# Substitutions in a nanobody against a MarR family regulator

The target was a MarR family transcriptional regulator from Cytophagales.

Target sequence: MTEREFDIIDELYFVTSFRQLADALNLPLEELSAGLQALARQGYIKCFYPDPDTEVEYNPVNFNQQCAQYYYLATKKGLMIHNSR

Starting nanobody, numbered sequentially rather than by an antibody scheme: EVQLVESGGGLVQPGGSLRLSCAASGFTLSRYLMSWVRQAPGKGLEWIGRIGSSGRTRYNPSLKSLVTISRDNSKNTLYLQMNSLRAEDTATYYCARLDVSKIIDSVPTFDSFYWGQGTTVTVSS

This is the structural model for those sequences.
Amino acid sequence: MTEREFDIIDELYFVTSFRQLADALNLPLEELSAGLQALARQGYIKCFYPDPDTEVEYNPVNFNQQCAQYYYLATKKGLMIHNSR
Amino acid sequence: EVQLVESGGGLVQPGGSLRLSCAASGFTLSRYLMSWVRQAPGKGLEWIGRIGSSGRTRYNPSLKSLVTISRDNSKNTLYLQMNSLRAEDTATYYCARLDVSKIIDSVPTFDSFYWGQGTTVTVSS
Repeated sequence: MTEREFDIIDELYFVTSFRQLADALNLPLEELSAGLQALARQGYIKCFYPDPDTEVEYNPVNFNQQCAQYYYLATKKGLMIHNSR
Repeated sequence: EVQLVESGGGLVQPGGSLRLSCAASGFTLSRYLMSWVRQAPGKGLEWIGRIGSSGRTRYNPSLKSLVTISRDNSKNTLYLQMNSLRAEDTATYYCARLDVSKIIDSVPTFDSFYWGQGTTVTVSS
């Protein structure tokens, strides 16, 4: 887990929008999007759209185009790795 | 042995300020999500805020202007600064450490935390 990935998960104990994450982390959008893709691919986060109650499955084909519309939440697996560091 | 010991409670006048401390032992405080929670007499638990491993804080929106959470990693101690205190802030105040092994369905609940014994704050003239 990279330092960037650690910082992203640290914001995802509760459902959080892409915009809220970008603001909290003060990251360029491309860096946040890449970090979220890496986390989703590892099963460390869930994605939600169009509202924070509707889970959607990670799809690597369209993630870059969709990710800014999503809400995110760390999975228990992601939190366990994050807290073991 | 993991311990959380809150202190700094007491009687304070309305409009006053108070800083609560939570001394942690048996673990490194900065590696965990730490929270402050309070319970007014006869009421349920109310979440005040949290501080993550990164040092970033989040607060209950209704309390955001009144409270500040900080920590001192060299003393392994968590703090809650409270300002402009009112009678309704009378409560027992707890610090709590998230225990990720107790999380169900990826959402922390009050049962997902290890709790201190609390310190009592009374706001009264």

All structures and outcomes described here were computed, not measured.

## Trial 1: Ser54Asn

Ser54 in the binder's CDR2 was replaced by asparagine. Its contacts were unknown, because the starting design could not be placed reliably on the target. By the model's reckoning, the variant was a weaker binder than the starting design, which remained the baseline. Its placement was also uncertain, leaving no structural explanation.

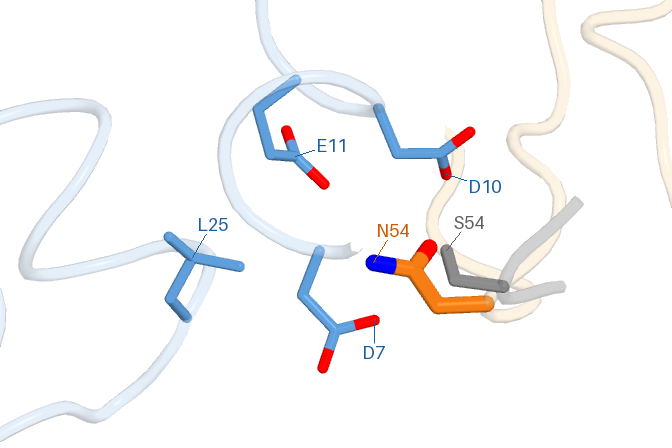
Ser54Asn, with the old side chain gray, the new one orange, and target residues Asp7, Asp10, Glu11 and Leu25 blue. Only one of the repeated predictions is pictured each time, with dashes for its possible hydrogen bonds; the discussion ignores those that don't recur across predictions.

## Trial 2: Ser106Asp

Ser106 in CDR3, likewise without assignable contacts, became aspartate. Against the target, the variant was predicted to be a far better binder than the baseline, and replaced it. The complex now had a defined arrangement, with Asp106 lying against target Lys46 and Thr75, forming a salt bridge to Lys46 and hydrogen-bonding to the Lys76 backbone. A carboxylate can satisfy both a positive charge and a backbone amide, which probably anchored the loop.

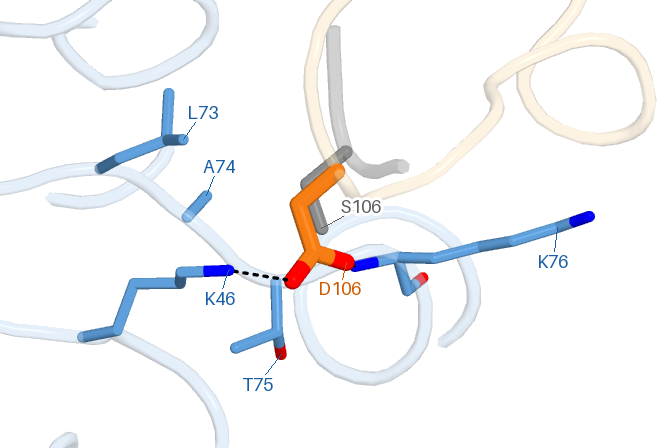
Ser106Asp beside target Lys46, Thr75 and Lys76.

## Trial 3: Val107Arg

Val107 in CDR3, which only grazed target Leu73, became arginine. Following this substitution, the modelled complex showed improved binding, and the variant became the baseline. Arg107 rested on target Leu73, hydrogen-bonded to the Pro52 backbone and formed a salt bridge with Asp53. Its length apparently allowed nonpolar contact along the stem while the charged tip found partners beyond valine's reach.

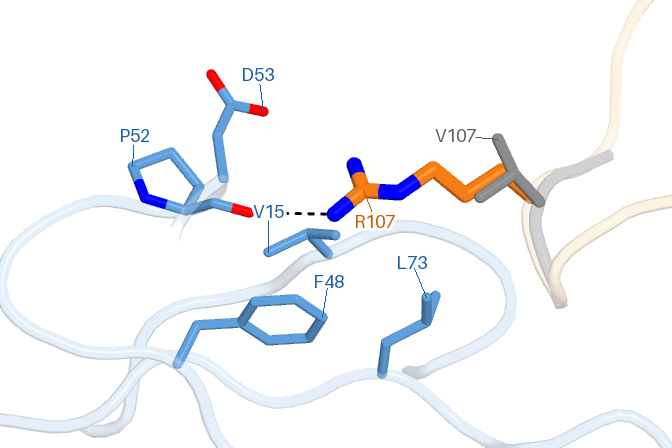
Val107Arg beside target Pro52, Asp53 and Leu73.

## Trial 4: Gly52Lys and Arg107Tyr

Gly52 in CDR2, in faint contact with target Asp10, became lysine, while Arg107, which engaged target Pro52, Asp53 and Leu73, became tyrosine. With both substitutions in the binder, its predicted affinity fell sharply, and neither was kept.

Lys52 lay against target Asp10 and Tyr13, and neighboring binder Ser53 lost its backbone hydrogen bond to Asp10. Tyr107 retained only the contact with target Leu73. Crowding in CDR2, lost polar bonds in CDR3, or both could have been responsible.

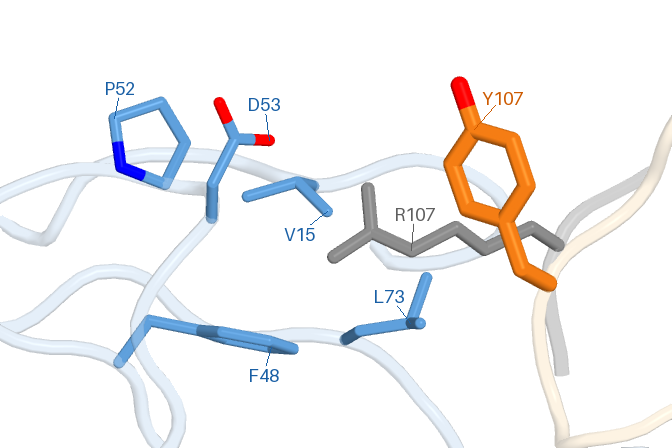
Arg107Tyr beside target Pro52, Asp53 and Leu73.

## Trial 5: Asp106Thr

Threonine replaced Asp106, the CDR3 partner of target Lys46, Thr75 and the Lys76 backbone. In this variant, the computed interaction was greatly weakened, so aspartate stayed. Thr106 still touched Lys46 but made neither the salt bridge nor the hydrogen bond. As with the original serine, a neutral hydroxyl seemed a poor stand-in for a carboxylate.

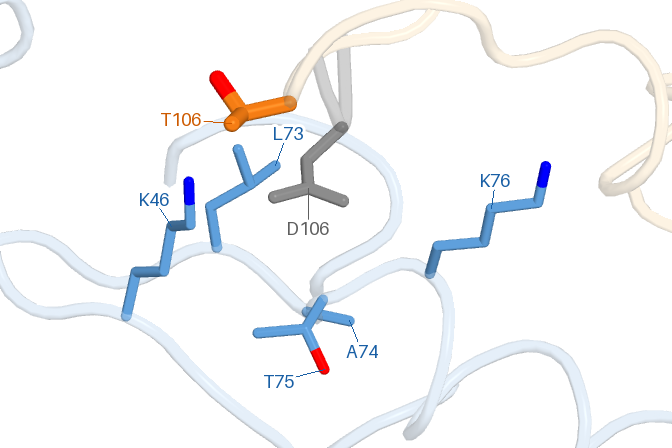
Asp106Thr beside target Lys46, Thr75 and Lys76.

## Trial 6: Ser54Asp

In the baseline, Ser54 of CDR2 hydrogen-bonded to target Asp10 through its side chain and backbone. For its replacement by aspartate, the predicted verdict on binding was strongly unfavorable, and serine was retained.

Asp54 lay against target Phe6 instead, and binder Ser53 also lost its backbone bond to Asp10. A new salt bridge from binder Arg50 to Asp10 did not compensate. Repulsion between carboxylates probably displaced the loop from this acidic surface.

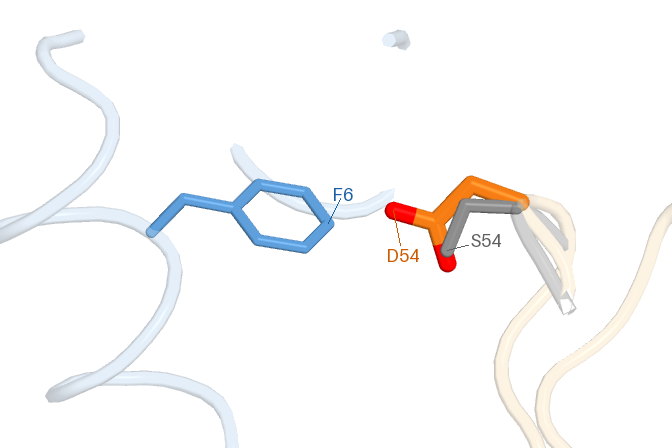
Ser54Asp near target Phe6, with the old binder superimposed on the new pose.

## Trial 7: Arg56Lys

Arg56 in CDR2, which formed a salt bridge with target Asp7 and leaned on Leu25, became lysine. The model judged the variant a weaker binder than the baseline, and it was set aside. Lys56 merely brushed target Glu11, Ala24 and Leu25, although binder Arg50 gained contact with target Phe14. Positive charge alone seemed insufficient without arginine's reach and broad hydrogen-bonding head.

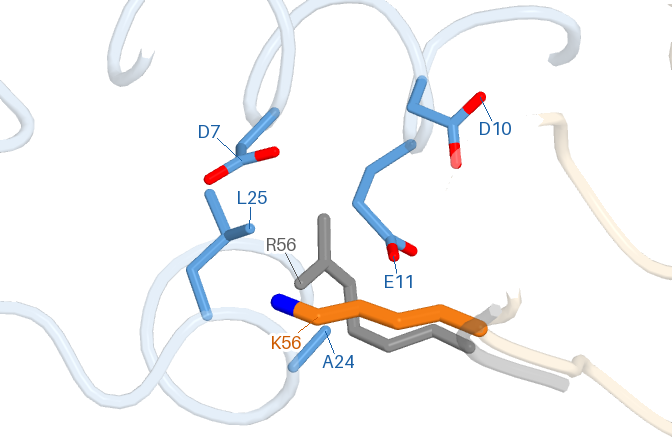
Arg56Lys beside target Asp7, Glu11, Ala24 and Leu25.

## Trial 8: Arg31His and Ser53Phe

Arg31 in CDR1, which skimmed target Asn83 and Arg85, became histidine. Ser53 in CDR2, which touched target Phe6 and bonded through its backbone to Asp10, became phenylalanine. Toward the target, the variant was predicted to be about as good a binder as the baseline, which stayed in place.

His31 made no lasting contact. Phe53 kept serine's interactions and also reached target His82 and Asn83. Either this added surface contributed little, or the substitutions offset each other.

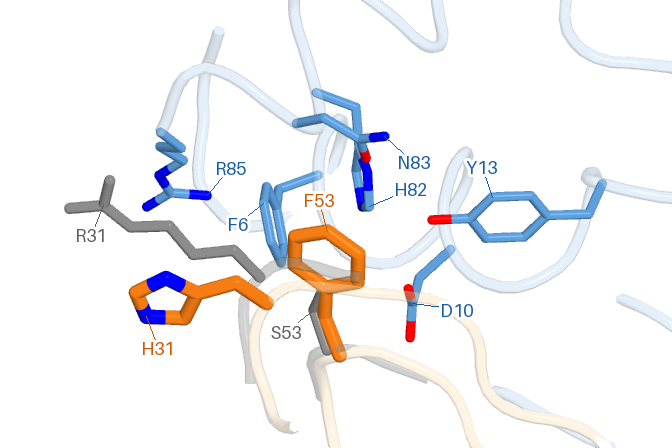
Ser53Phe and Arg31His with target Phe6, Asp10, His82, Asn83 and Arg85.

## Trial 9: Arg31Tyr

Binder Arg31, loosely associated with target Asn83 and Arg85, was next changed alone, to tyrosine. After the substitution, the modelled complex showed essentially unchanged binding, and arginine remained. Tyr31 only grazed Asn83, suggesting a peripheral position where side-chain chemistry mattered little.

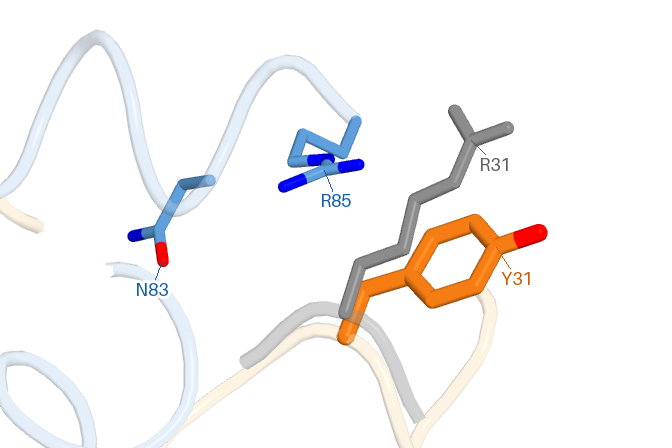
Arg31Tyr near target Asn83 and Arg85.

## Trial 10: Asp106Tyr

Asp106 in CDR3, paired with target Lys46 and touching Thr75 and the Lys76 backbone, became tyrosine. When the binder carried this substitution, its expected affinity dropped steeply, and the baseline stood.

The ring lay against target Lys46, Phe48 and Leu73, but aspartate's polar bonds vanished. Binder Ser101 also lost its backbone bond to target Lys76, while binder Ser53 gained a hydrogen bond to target Asp10. Broader packing apparently could not replace the charged anchor.

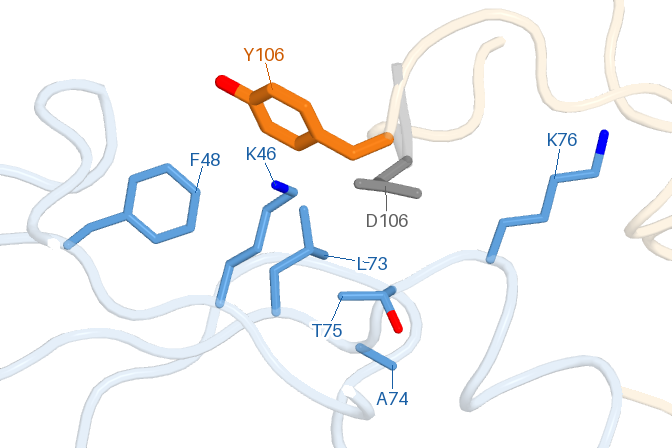
Asp106Tyr beside target Lys46, Phe48, Leu73 and Lys76.

## Trial 11: Ser53Leu and Ser101Gly

Ser53 in CDR2, in contact with target Phe6 and Asp10, became leucine, and Ser101 in CDR3, whose backbone bonded to target Lys76, became glycine. By the model's estimate, the variant was a stronger binder than the baseline, and both substitutions were carried forward.

The backbone bonds persisted, and Leu53 nestled against target His82 as well as Phe6. Leucine may have suited these rings, or glycine may have eased the CDR3 conformation. Neither was tested alone, so neither could take the credit.

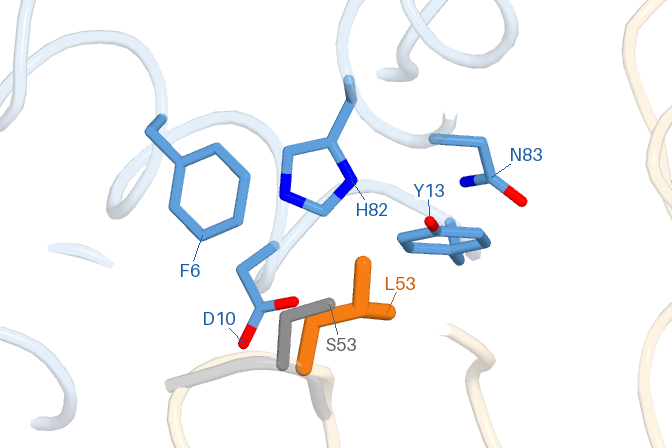
Ser53Leu beside target Phe6, Asp10 and His82.

## Trial 12: Asp106Pro

Proline replaced binder Asp106, which still engaged target Lys46, Thr75 and Lys76. The computed verdict on binding was unfavorable, and aspartate was kept.

Pro106 made only a backbone hydrogen bond to Lys46. Binder Arg107 lost its packing with target Phe48 and Leu73, and binder Pro108 with target Phe14, suggesting a reshaped loop. Binder Asp105 took up a salt bridge to Lys46, perhaps softening the loss.

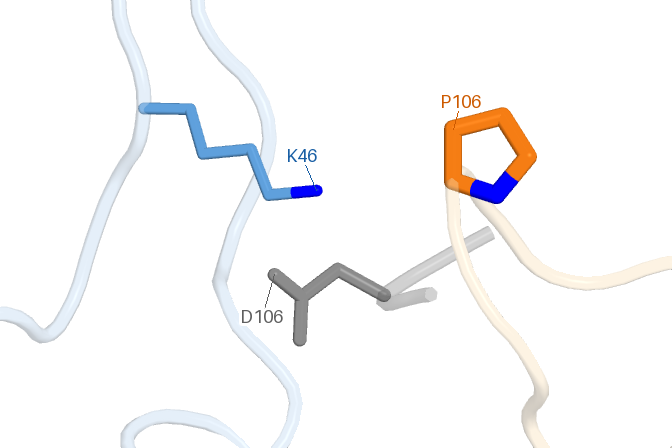
Asp106Pro near target Lys46, with the old binder superimposed on the new pose.

## Trial 13: Arg50Gly

Arg50 in CDR2, which formed a salt bridge with target Glu11, became glycine. The model rated the variant about as good a binder as the baseline, and it was not adopted.

Gly50 had no persistent contact. Binder Leu33 and Leu53 gained contacts with target Phe14 and Asn83, respectively, while binder Arg107 lost its contact with target Leu73. The bridge may have been dispensable because binder Arg56 and Arg58 also paired with Glu11.

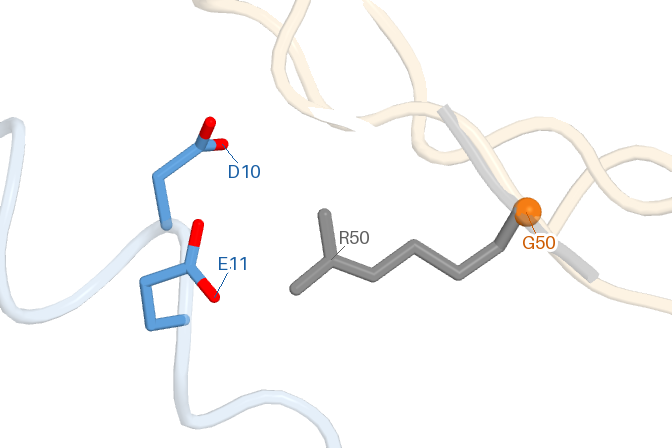
Arg50Gly near target Asp10 and Glu11.

## Trial 14: Tyr32Leu and Val100Tyr

Tyr32 in CDR1, which had no consistent target partner, became leucine, and Val100 in CDR3, seated on target Leu79 and Met80, became tyrosine. For this target, the variant was predicted to be a far worse binder than the baseline, and it was dropped.

Leu32 remained unengaged. Tyr100 left valine's partners for target Asn83, which binder Leu53 now also touched. Binder Gly101 lost its bond to target Lys76, and binder Arg107 its packing with target Leu73. Tyrosine was plausibly too large for the hydrophobic patch, though an indirect effect of Leu32 could not be excluded.

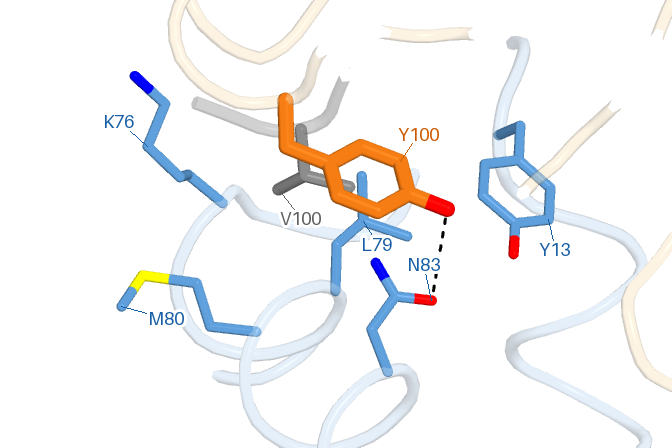
Val100Tyr beside target Lys76, Leu79, Met80 and Asn83.

## Trial 15: Leu33Glu

Leu33 in CDR1, which rested against target Tyr13, became glutamate. Following the substitution, the complex showed about the same predicted binding, and leucine stayed. Glu33 still lay against Tyr13, perhaps because its methylene groups supplied enough nonpolar surface. Binder Arg56 gained packing with target Glu11, while binder Arg107 lost it with target Leu73.

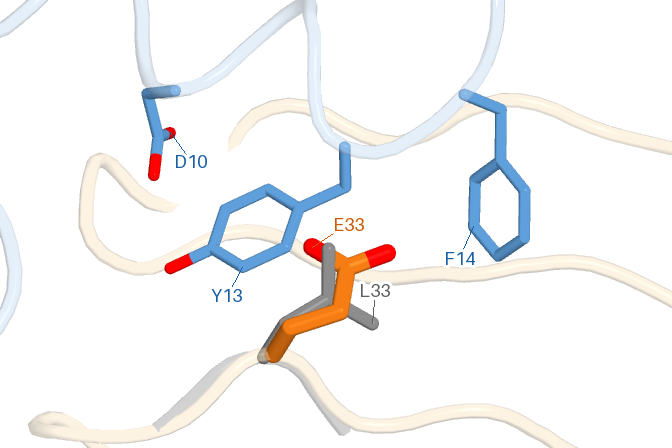
Leu33Glu beside target Asp10, Tyr13 and Phe14.

## Trial 16: Ile103Asp

Ile103 in CDR3, whose backbone hydrogen-bonded to target Lys76, became aspartate. With this substitution, the binder's computed affinity fell far below the baseline's, so isoleucine was retained.

Asp103 scarcely reached Lys76, and binder Gly101 lost its own bond to that residue, although binder Leu53 gained contact with target Asn83. Despite the nearby positive charge, aspartate seemed to disturb the loop shape that presented these backbone groups.

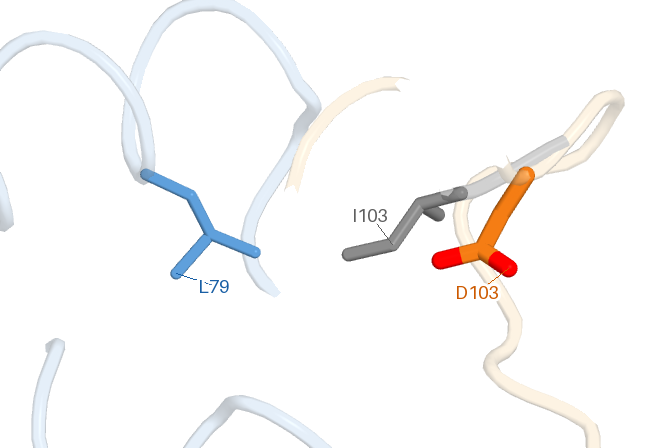
Ile103Asp near target Leu79.

## Trial 17: Asp106Tyr

Binder Asp106, the partner of target Lys46, Thr75 and Lys76, again became tyrosine, now in the baseline containing Leu53 and Gly101. In this variant, the predicted interaction was weakened, and the substitution was not kept. Tyr106 again traded polar bonds for packing with target Lys46, Phe48 and Leu73. Binder Arg107 lost contact with the latter two, suggesting that the ring competed with its neighbor for the same surface.

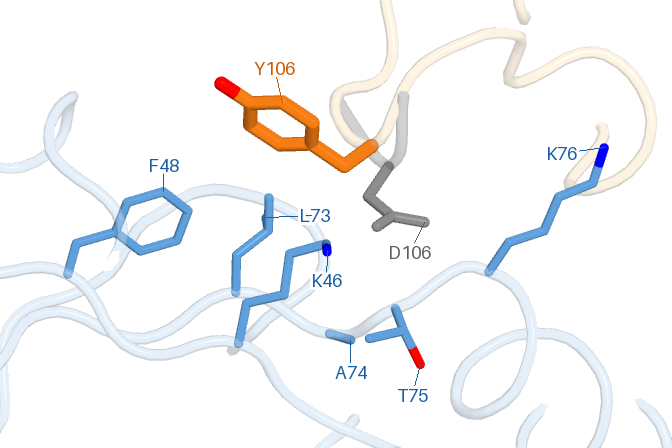
Asp106Tyr with target Lys46, Phe48, Leu73 and Thr75.

## The best design and what the target favored

The best design came from trial 11 and carried Ser53Leu, Ser101Gly, Ser106Asp and Val107Arg. It was predicted to bind far better than the start, with a confidently modelled interface.

Final sequence: EVQLVESGGGLVQPGGSLRLSCAASGFTLSRYLMSWVRQAPGKGLEWIGRIGLSGRTRYNPSLKSLVTISRDNSKNTLYLQMNSLRAEDTATYYCARLDVGKIIDDRPTFDSFYWGQGTTVTVSS

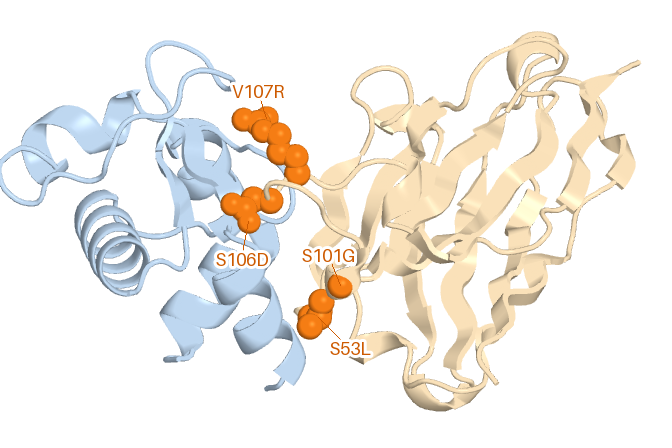
The whole final complex, with the target pale blue, the binder pale orange and the side chains that differ from the start as orange spheres.

In CDR3, the predictions most clearly favored aspartate at 106, facing target Lys46 and the Lys76 backbone, over serine, threonine, tyrosine or proline. They also favored arginine at 107, reaching target Pro52 and Asp53. The best loop placed a compact hydrophobic Val100 on target Leu79 and Met80, and offered the backbones of Gly101 and Ile103 to target Lys76.

In CDR2, they favored hydrogen-bond donors and positive charge opposite target Asp7, Asp10 and Glu11, with serine at 54 and arginine at 56, joined by the untested Arg58. Binder Leu53, against target Phe6 and His82, was favored in combination with Gly101. Binder positions 31, 33 and 50 tolerated the substitutions tried.

The predictions argued against aspartate at binder positions 54 or 103, lysine at 56 and, on evidence from paired substitutions only, bulky residues at 52 or 100. Above all, they disfavored giving up the carboxylate at 106 or the backbone hydrogen bonds to target Asp10 and Lys76, even in exchange for new packing.